# Residue replacements in a nanobody designed against a DUF6980 protein

The target was a DUF6980 domain-containing protein from Carbonactinospora thermoautotrophica, and the sequence used may represent a single domain. The site on it comprised helical, strand and loop residues.

Target sequence: MSDQAGALPPVEAPQNHDQCCAQMAYAITADDLAFHYSARLREYGIDYKGGGSFQEIEYCPWCGKKLPPPLTEEWYDRVRELGFENPWLVEDDDLPEELRTDRWWKQAGL

Starting nanobody (VHH) sequence: QVKLQESGGGLVQPGESLTLSCAVSVRFPSFSLMGWYRQAPGKQREMVASILKRGSTDYLDSVKGRFTVSRDNTKNTVKLQMNSLKPEDTAIYYCNAAGLRDSGGYEYWGQGTQVTVSS

Predicted starting complex, target first:
């Protein structure tokens, strides 16, 4: 009853996501929350007002489950192993597709 | 709002040392990379030193062995110890903090601090 007028798309059903709960699955795709998520880096956080940076969170604020640790430095190392001197300056078109998404760490079993 | 503020610049003689410091205005920011860039008049801005959250560092070849970057994640500061300064190190030094979202990289810059090594 509570969300009939504002019902989310059909995919809001929690069983079709890789997240710890439905609320997190919504939050990582929502444009209306100040929530930081990076699939390629596996980073979760709360955005600062004014943009740019975020505060990292370690637990889901809805279900309380501990979130997996971020993979930012592992991603950095993988890009350097490809021969790029400064991973932060590499254009996405120059990266393998898997390093632009969560595929590189899912394929590695991380 | 996030601001970076440098300090420690100045005028020194060749061979002297300076310590640059950069403070972040917010508590508990999650920057993956912090570091220092410099720009001399008429030249392009260049990376001098960078440091990852876990402490891995990278340096411009011309400053290796003379400069040391360090980072204190609890105080949200990054420092650049500059030893054996040369006239060629004269520049405005900028603090930089950066991260990456799926939509692309983001970064903040300080206003810069002047380092002048007399000839």
């Amino acid at each position: 009853m509570s969300d009939q007028a504002g019902a989310l798309p059909p995919v809001e059903a929690p069983q079709n996501h890789d997240q710890c709960c439905a609320q997190m699955a919504y939050a990582i795709t929502a444009d209306d929350l100040a929530f930081h998520y990076s699939a390629r880096l596996r980073e979760y956080g709360i955005d600062y007002k004014g943009g740019g940076s975020f505060q990292e969170i370690e637990y889901c604020p809805w279900c309380g489950k501990k979130l997996p640790p971020p993979l930012t430095e592992e991603w950095y190392d993988r890009v350097r192993e490809l021969g790029f001197e400064n991973p932060w300056l590499v254009e996405d078109d120059d990266l393998p597709e898997e390093l632009r998404t969560d595929r590189w760490w899912k394929q590695a079993g991380l | 709002q996030v601001k970076l503020q440098e300090s420690g610049g100045g005028l020194v003689q060749p061979g002297e040392s300076l310590t640059l410091s950069c403070a972040v205005s917010v508590r508990f920011p999650s920057f993956s990379l912090m570091g220092w860039y410099r720009q001399a008049p008429g030249k392009q801005r260049e990376m001098v030193a960078s440091i990852l959250k876990r402490g891995s560092t990278d340096y411009l070849d011309s400053v290796k062995g003379r400069f040391t970057v360090s980072r204190d994640n609890t105080k949200n500061t990054v420092k650049l110890q500059m030893n054996s300064l040369k006239p060629e190190d004269t520049a405005i030094y900028y603090c930089n903090a950066a991260g990456l979202r799926d939509s692309g990289g983001y970064e903040y810059w300080g206003q810069g601090t002047q380092v002048t090594v007399s000839s």

All structures and binding effects described here were computed, and none was measured. Residues were numbered sequentially along each chain, not by an antibody scheme. Each candidate was made from the running best and compared with it, beginning with the starting nanobody, which had no reliably predicted binding pose.

## S30->H

The replacement S30->H in CDR1 left predicted affinity about the same. Neither the serine nor the larger histidine gave a dependable model of the complex, so no contacts could be compared. The starting nanobody remained the running best.

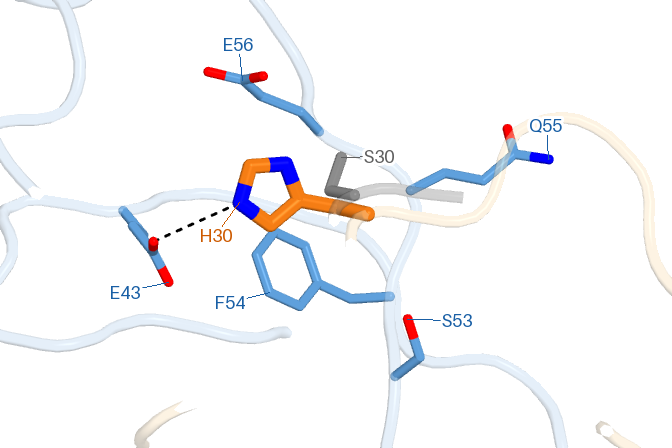
Binder S30->H, with the old side chain in gray, the new one in orange and target E43, S53, F54, Q55 and E56 in blue. Throughout, dashed lines are the polar contacts of just the one model drawn; the text follows the consensus of the predictions, so the two can differ.

## P29->I

With P29->I in CDR1, the candidate outperformed the starting nanobody in silico and became the running best. A credible pose emerged, with the isoleucine lying against target loop residues Y48 and S53. Removing proline's backbone constraint and supplying a branched nonpolar side chain may both have helped CDR1 settle there.

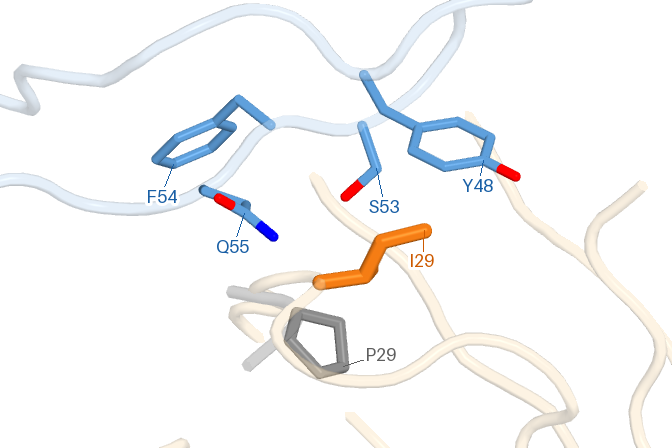
Binder P29->I with target Y48, S53, F54 and Q55.

## L100->F + Y108->N

The CDR3 pair L100->F + Y108->N was inferior by the score and was discarded. Binder L100 had rested against target W75 and W88, and binder Y108 had hydrogen-bonded to the backbone of target G51. The candidate could not be placed with confidence. Crowding by phenylalanine or the shorter reach of asparagine could have been responsible, but their effects were not separated.

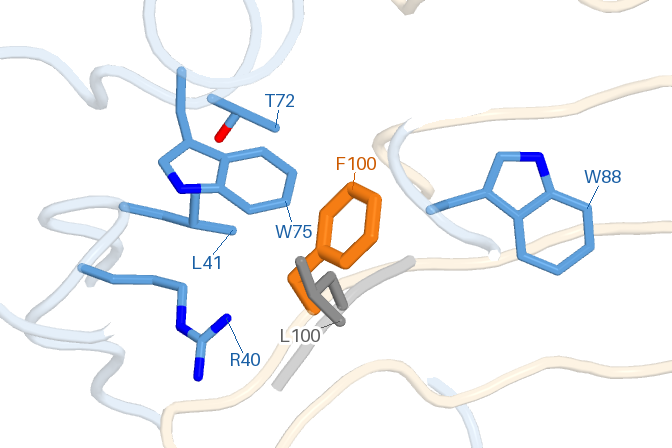
Binder L100->F with target R40, L41, T72, W75 and W88.

## R101->Y

Predicted affinity was far lower after R101->Y in CDR3, and the candidate was dropped. The arginine had formed a salt bridge with target D47, packed against and hydrogen-bonded to target H36, and hydrogen-bonded to the backbone of target S53. With tyrosine the pose became uncertain, suggesting that this version of the loop depended on the arginine's contacts or charge.

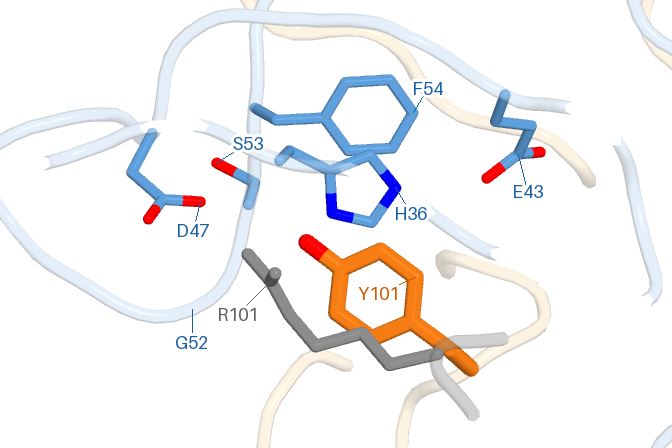
Binder R101->Y with target H36, E43, D47, G52, S53 and F54.

## S56->R

The candidate carrying S56->R in CDR2 performed about as well in silico as the running best and was not adopted. Serine's hydrogen bond to target E73 gave way to arginine packing against that residue and forming a salt bridge with target D77. The charge suited this acidic helix, but the exchange brought no evident net gain.

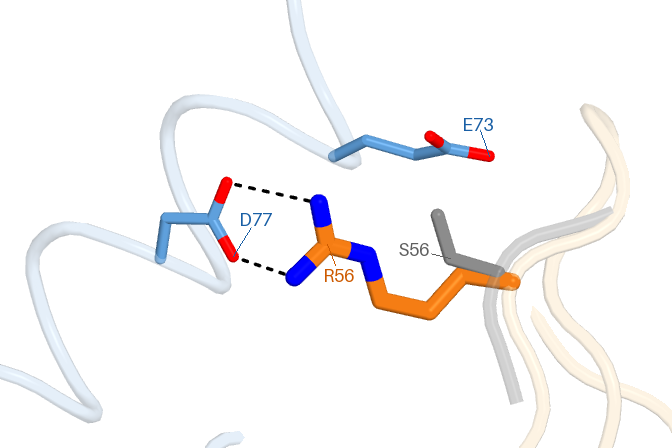
Binder S56->R with target E73 and D77.

## F31->S

F31->S in CDR1 was expected to give a weaker binder and was rejected. The phenylalanine had only grazed target S53, yet no reliable pose remained with serine. So slight a contact did not explain the loss, although the ring may have supported the shape of CDR1.

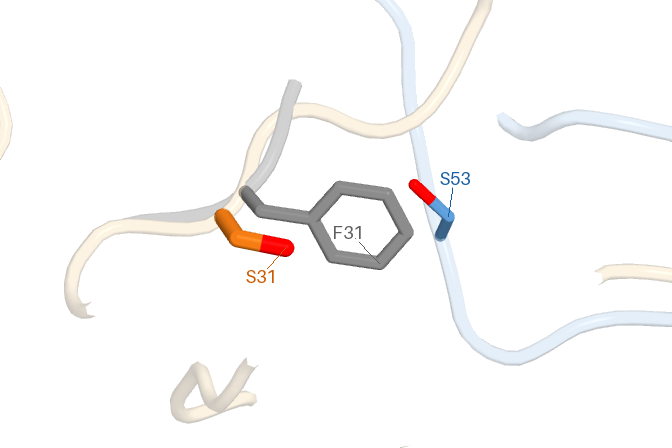
Binder F31->S with target S53.

## S32->G

S32->G in CDR1 made little difference to predicted affinity, and serine was retained. It had hydrogen-bonded to target E43 and packed against target W88, whereas glycine merely brushed the tryptophan. Hydrogen bonds from binder S56 to target E73 and from binder R101 to the target S53 backbone also disappeared. These interactions apparently contributed little on balance.

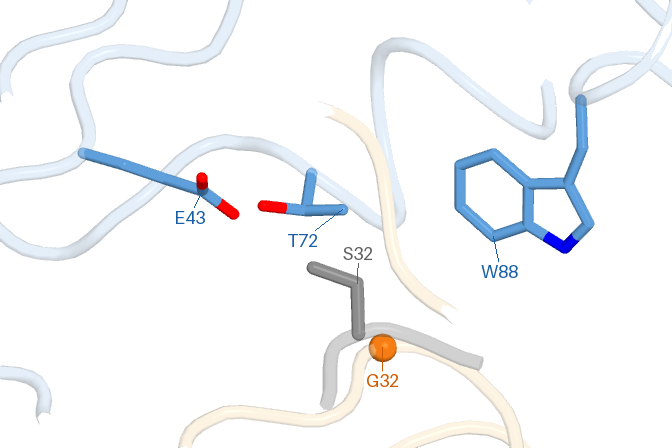
Binder S32->G with target E43, T72 and W88.

## R101->Y + G104->R

The CDR3 combination R101->Y + G104->R was far superior by the score, and both replacements were carried forward. Tyrosine exchanged arginine's salt bridge with target D47 for a hydrogen bond and lay across target H36, D47, G51, G52, S53 and F54. Binder S30 gained a hydrogen bond to target Q55, and binder Y106 met target F54. Binder V26 and S30 ceased packing against target Y48 and F54, respectively, and binder S32 lost its bond to target E43.

Binder position 104 made no persistent target contact as either residue. Yet R101->Y alone had fared far worse in the same background, so G104->R made the difference between those candidates. It may have restricted the loop's flexibility or restored positive charge facing an acidic target. G104->R was not tested alone.

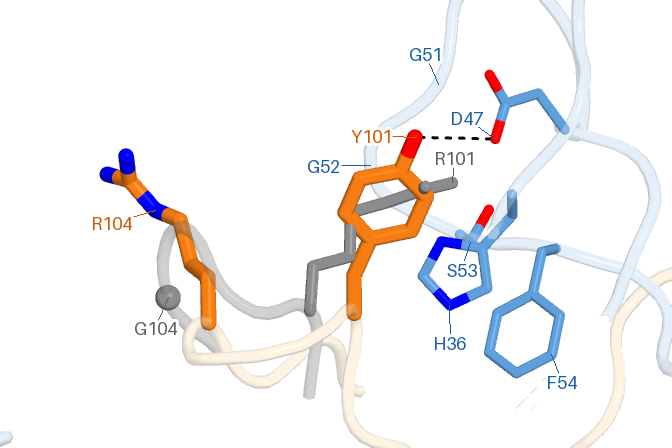
Binder R101->Y + G104->R with target H36, D47, G51, G52, S53 and F54.

## L52->Q + R54->K

L52->Q + R54->K in CDR2 underperformed by a wide margin in silico and was not kept. Lysine preserved arginine's backbone hydrogen bond and packing with target E73, as well as its salt bridge with target E74. Glutamine retained leucine's contact with target E73 but lost target Y76.

Elsewhere, binder S30 traded hydrogen bonds to target Q55 and the E56 backbone for packing against target F54, which binder Y106 no longer reached. The loss of nonpolar contact at binder position 52 was a plausible cause, although neither replacement was isolated.

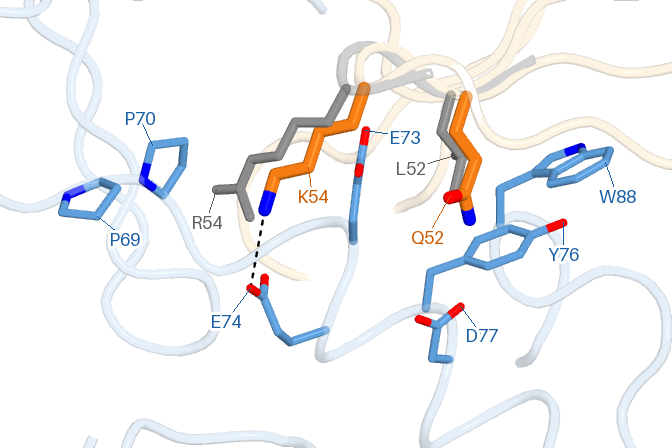
Binder L52->Q + R54->K with target P69, P70, E73, E74, Y76, D77 and W88.

## L100->M

L100->M in CDR3 gave much lower predicted affinity, so leucine stayed. Both side chains touched target L41, W75 and W88. Binder I29 gained contact with target S53, but binder Y101 lost target G51, and binder S30 lost its hydrogen bonds to target Q55 and the E56 backbone. The flexible, unbranched methionine may have fitted the same hydrophobic patch less precisely and shifted the neighboring loops.

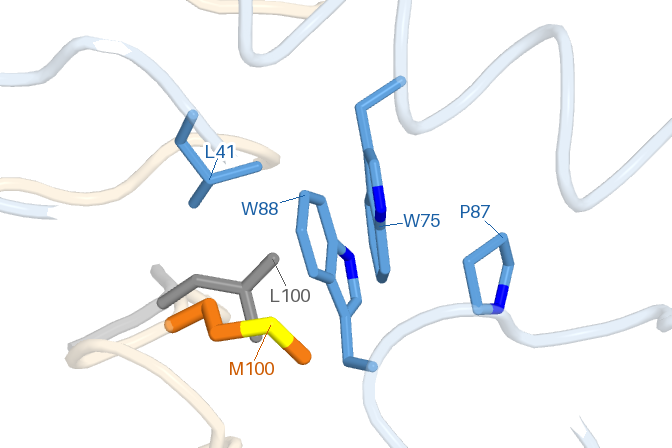
Binder L100->M with target L41, W75, P87 and W88.

## I29->P

The CDR1 reversion I29->P was expected to produce a far weaker binder and was discarded. Isoleucine had leaned on target Y48, whereas proline made no lasting target contact. Binder V2 also left target Y48, and binder S30 lost its backbone pairing with target F54 and its hydrogen bond to target Q55. This supported the inference that proline held CDR1 in an unsuitable shape.

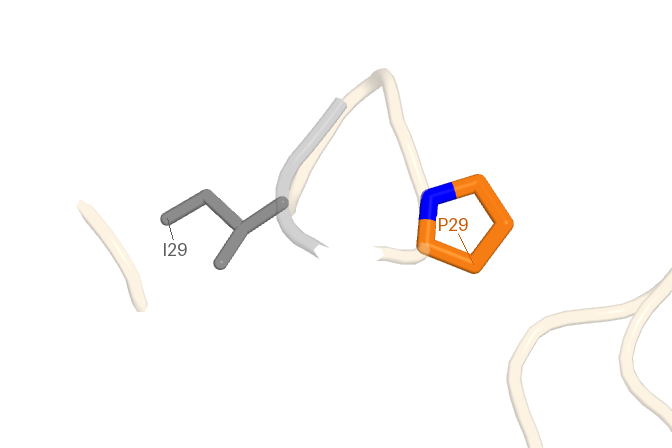
Binder I29->P, with the old binder overlaid on the new pose and no target residue near enough to be drawn.

## L100->V

The candidate with L100->V in CDR3 was markedly inferior by the score and was set aside. Leucine had spanned target L41, W75 and W88, while valine yielded no trustworthy pose. Although also nonpolar, valine is shorter and branches closer to the backbone, so it probably could not fill the same space.

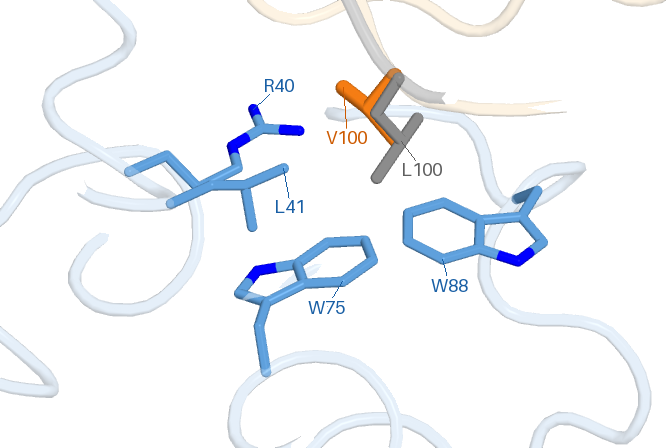
Binder L100->V with target R40, L41, W75 and W88.

## S103->R

After S103->R in CDR3, predicted affinity was far lower, and the running best was unchanged. Both residues made only marginal contact with target R40 and D92, which did not explain the decline. Binder V26 and S30 gained packing against target Y48 and F54, respectively, while binder S30 lost its hydrogen bonds to target Q55 and the E56 backbone, suggesting an indirect effect on the pose.

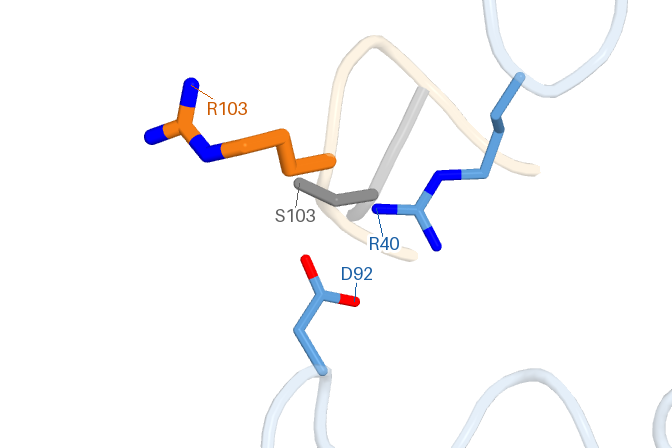
Binder S103->R with target R40 and D92.

## L52->F

L52->F in CDR2 was expected to give a stronger binder, and this candidate became the running best. Phenylalanine kept leucine's contacts with target E73 and Y76 and also reached target W88, so the larger ring plausibly covered this aromatic surface more fully.

New hydrogen bonds joined the binder S30 backbone to target S53, binder S56 to target E73, and binder E107 to target N86. Binder V2 and I29 lost contact with target Y48, and binder S30 lost its backbone pairing with target F54.

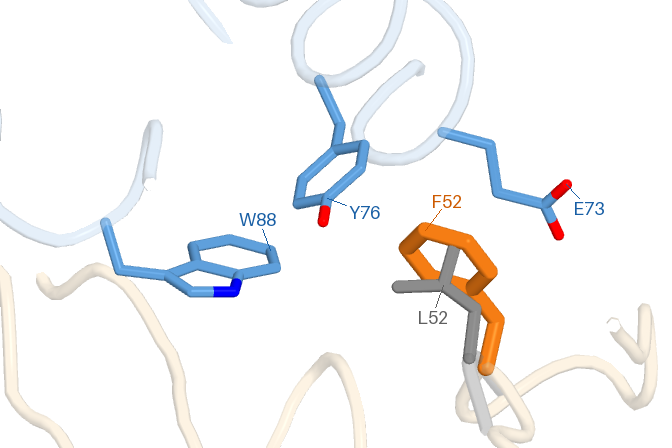
Binder L52->F with target E73, Y76 and W88.

## S56->V

S56->V in CDR2 underperformed in silico and was not retained. Valine touched target E73 but could not reproduce serine's hydrogen bond to it. A purely nonpolar side chain was probably a poor partner for the carboxylate.

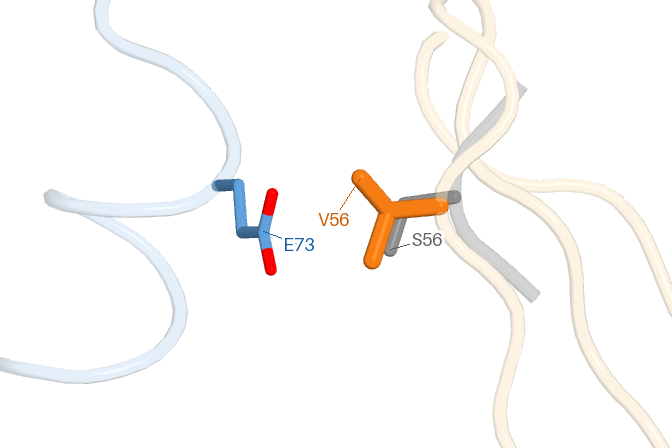
Binder S56->V with target E73.

## S56->R

When S56->R was applied to the running best that now carried F52, Y101 and R104, predicted affinity was higher, and the replacement was kept. As before, arginine exchanged serine's hydrogen bond to target E73 for packing against it and a salt bridge with target D77. These contacts did not explain why the earlier attempt had been neutral. The intervening replacements may have positioned CDR2 to benefit more from the charge pairing.

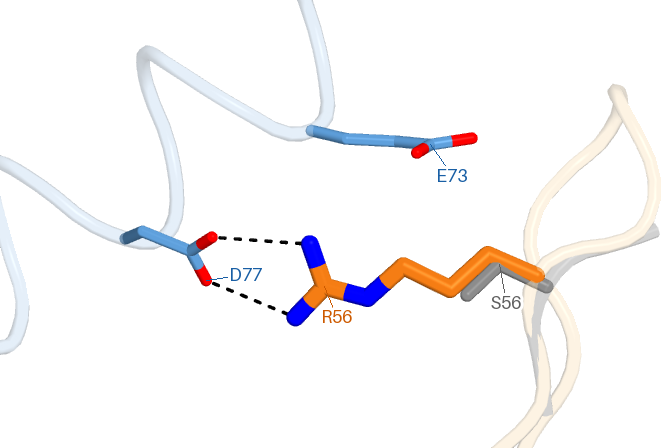
Binder S56->R with target E73 and D77.

## The final design and the target's preferences

The best design overall carried P29->I + L52->F + S56->R + R101->Y + G104->R. It far outperformed the starting nanobody in silico and had a confidently predicted interface.

Final nanobody sequence: QVKLQESGGGLVQPGESLTLSCAVSVRFISFSLMGWYRQAPGKQREMVASIFKRGRTDYLDSVKGRFTVSRDNTKNTVKLQMNSLKPEDTAIYYCNAAGLYDSRGYEYWGQGTQVTVSS

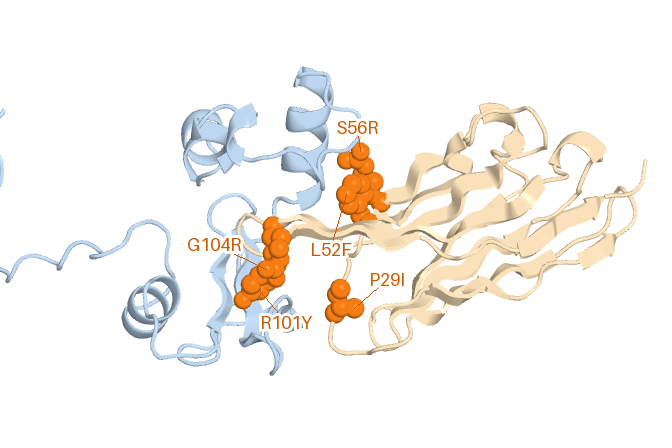
The final complex, with the target in pale blue, the binder in pale orange and side chains differing from the start as orange spheres.

The predictions favored closely fitted nonpolar side chains around target L41, W75, Y76 and W88, supplied by binder L33, F52, A98 and L100. Position 52 benefited from an aromatic ring, whereas position 100 preferred leucine. Near target H36, D47 and F54, they favored a tyrosine at binder position 101 that both packed and hydrogen-bonded, but only when binder R104 accompanied it.

In CDR1, the favored arrangement placed nonpolar binder F28 and I29 against target Y48 and S53, with binder S30 hydrogen-bonding to target S53 and the F54 backbone. Basic side chains suited specific acidic partners, with binder K53 pairing with target E56 and binder R56 with target D77.

In the binder, the predictions argued against proline at 29, serine at 31, valine at 56, methionine or valine at 100, and arginine at 103, as well as the pairs L52->Q + R54->K and L100->F + Y108->N. They also favored judging each replacement in its current background, since residues with little or no target contact could still alter predicted affinity greatly.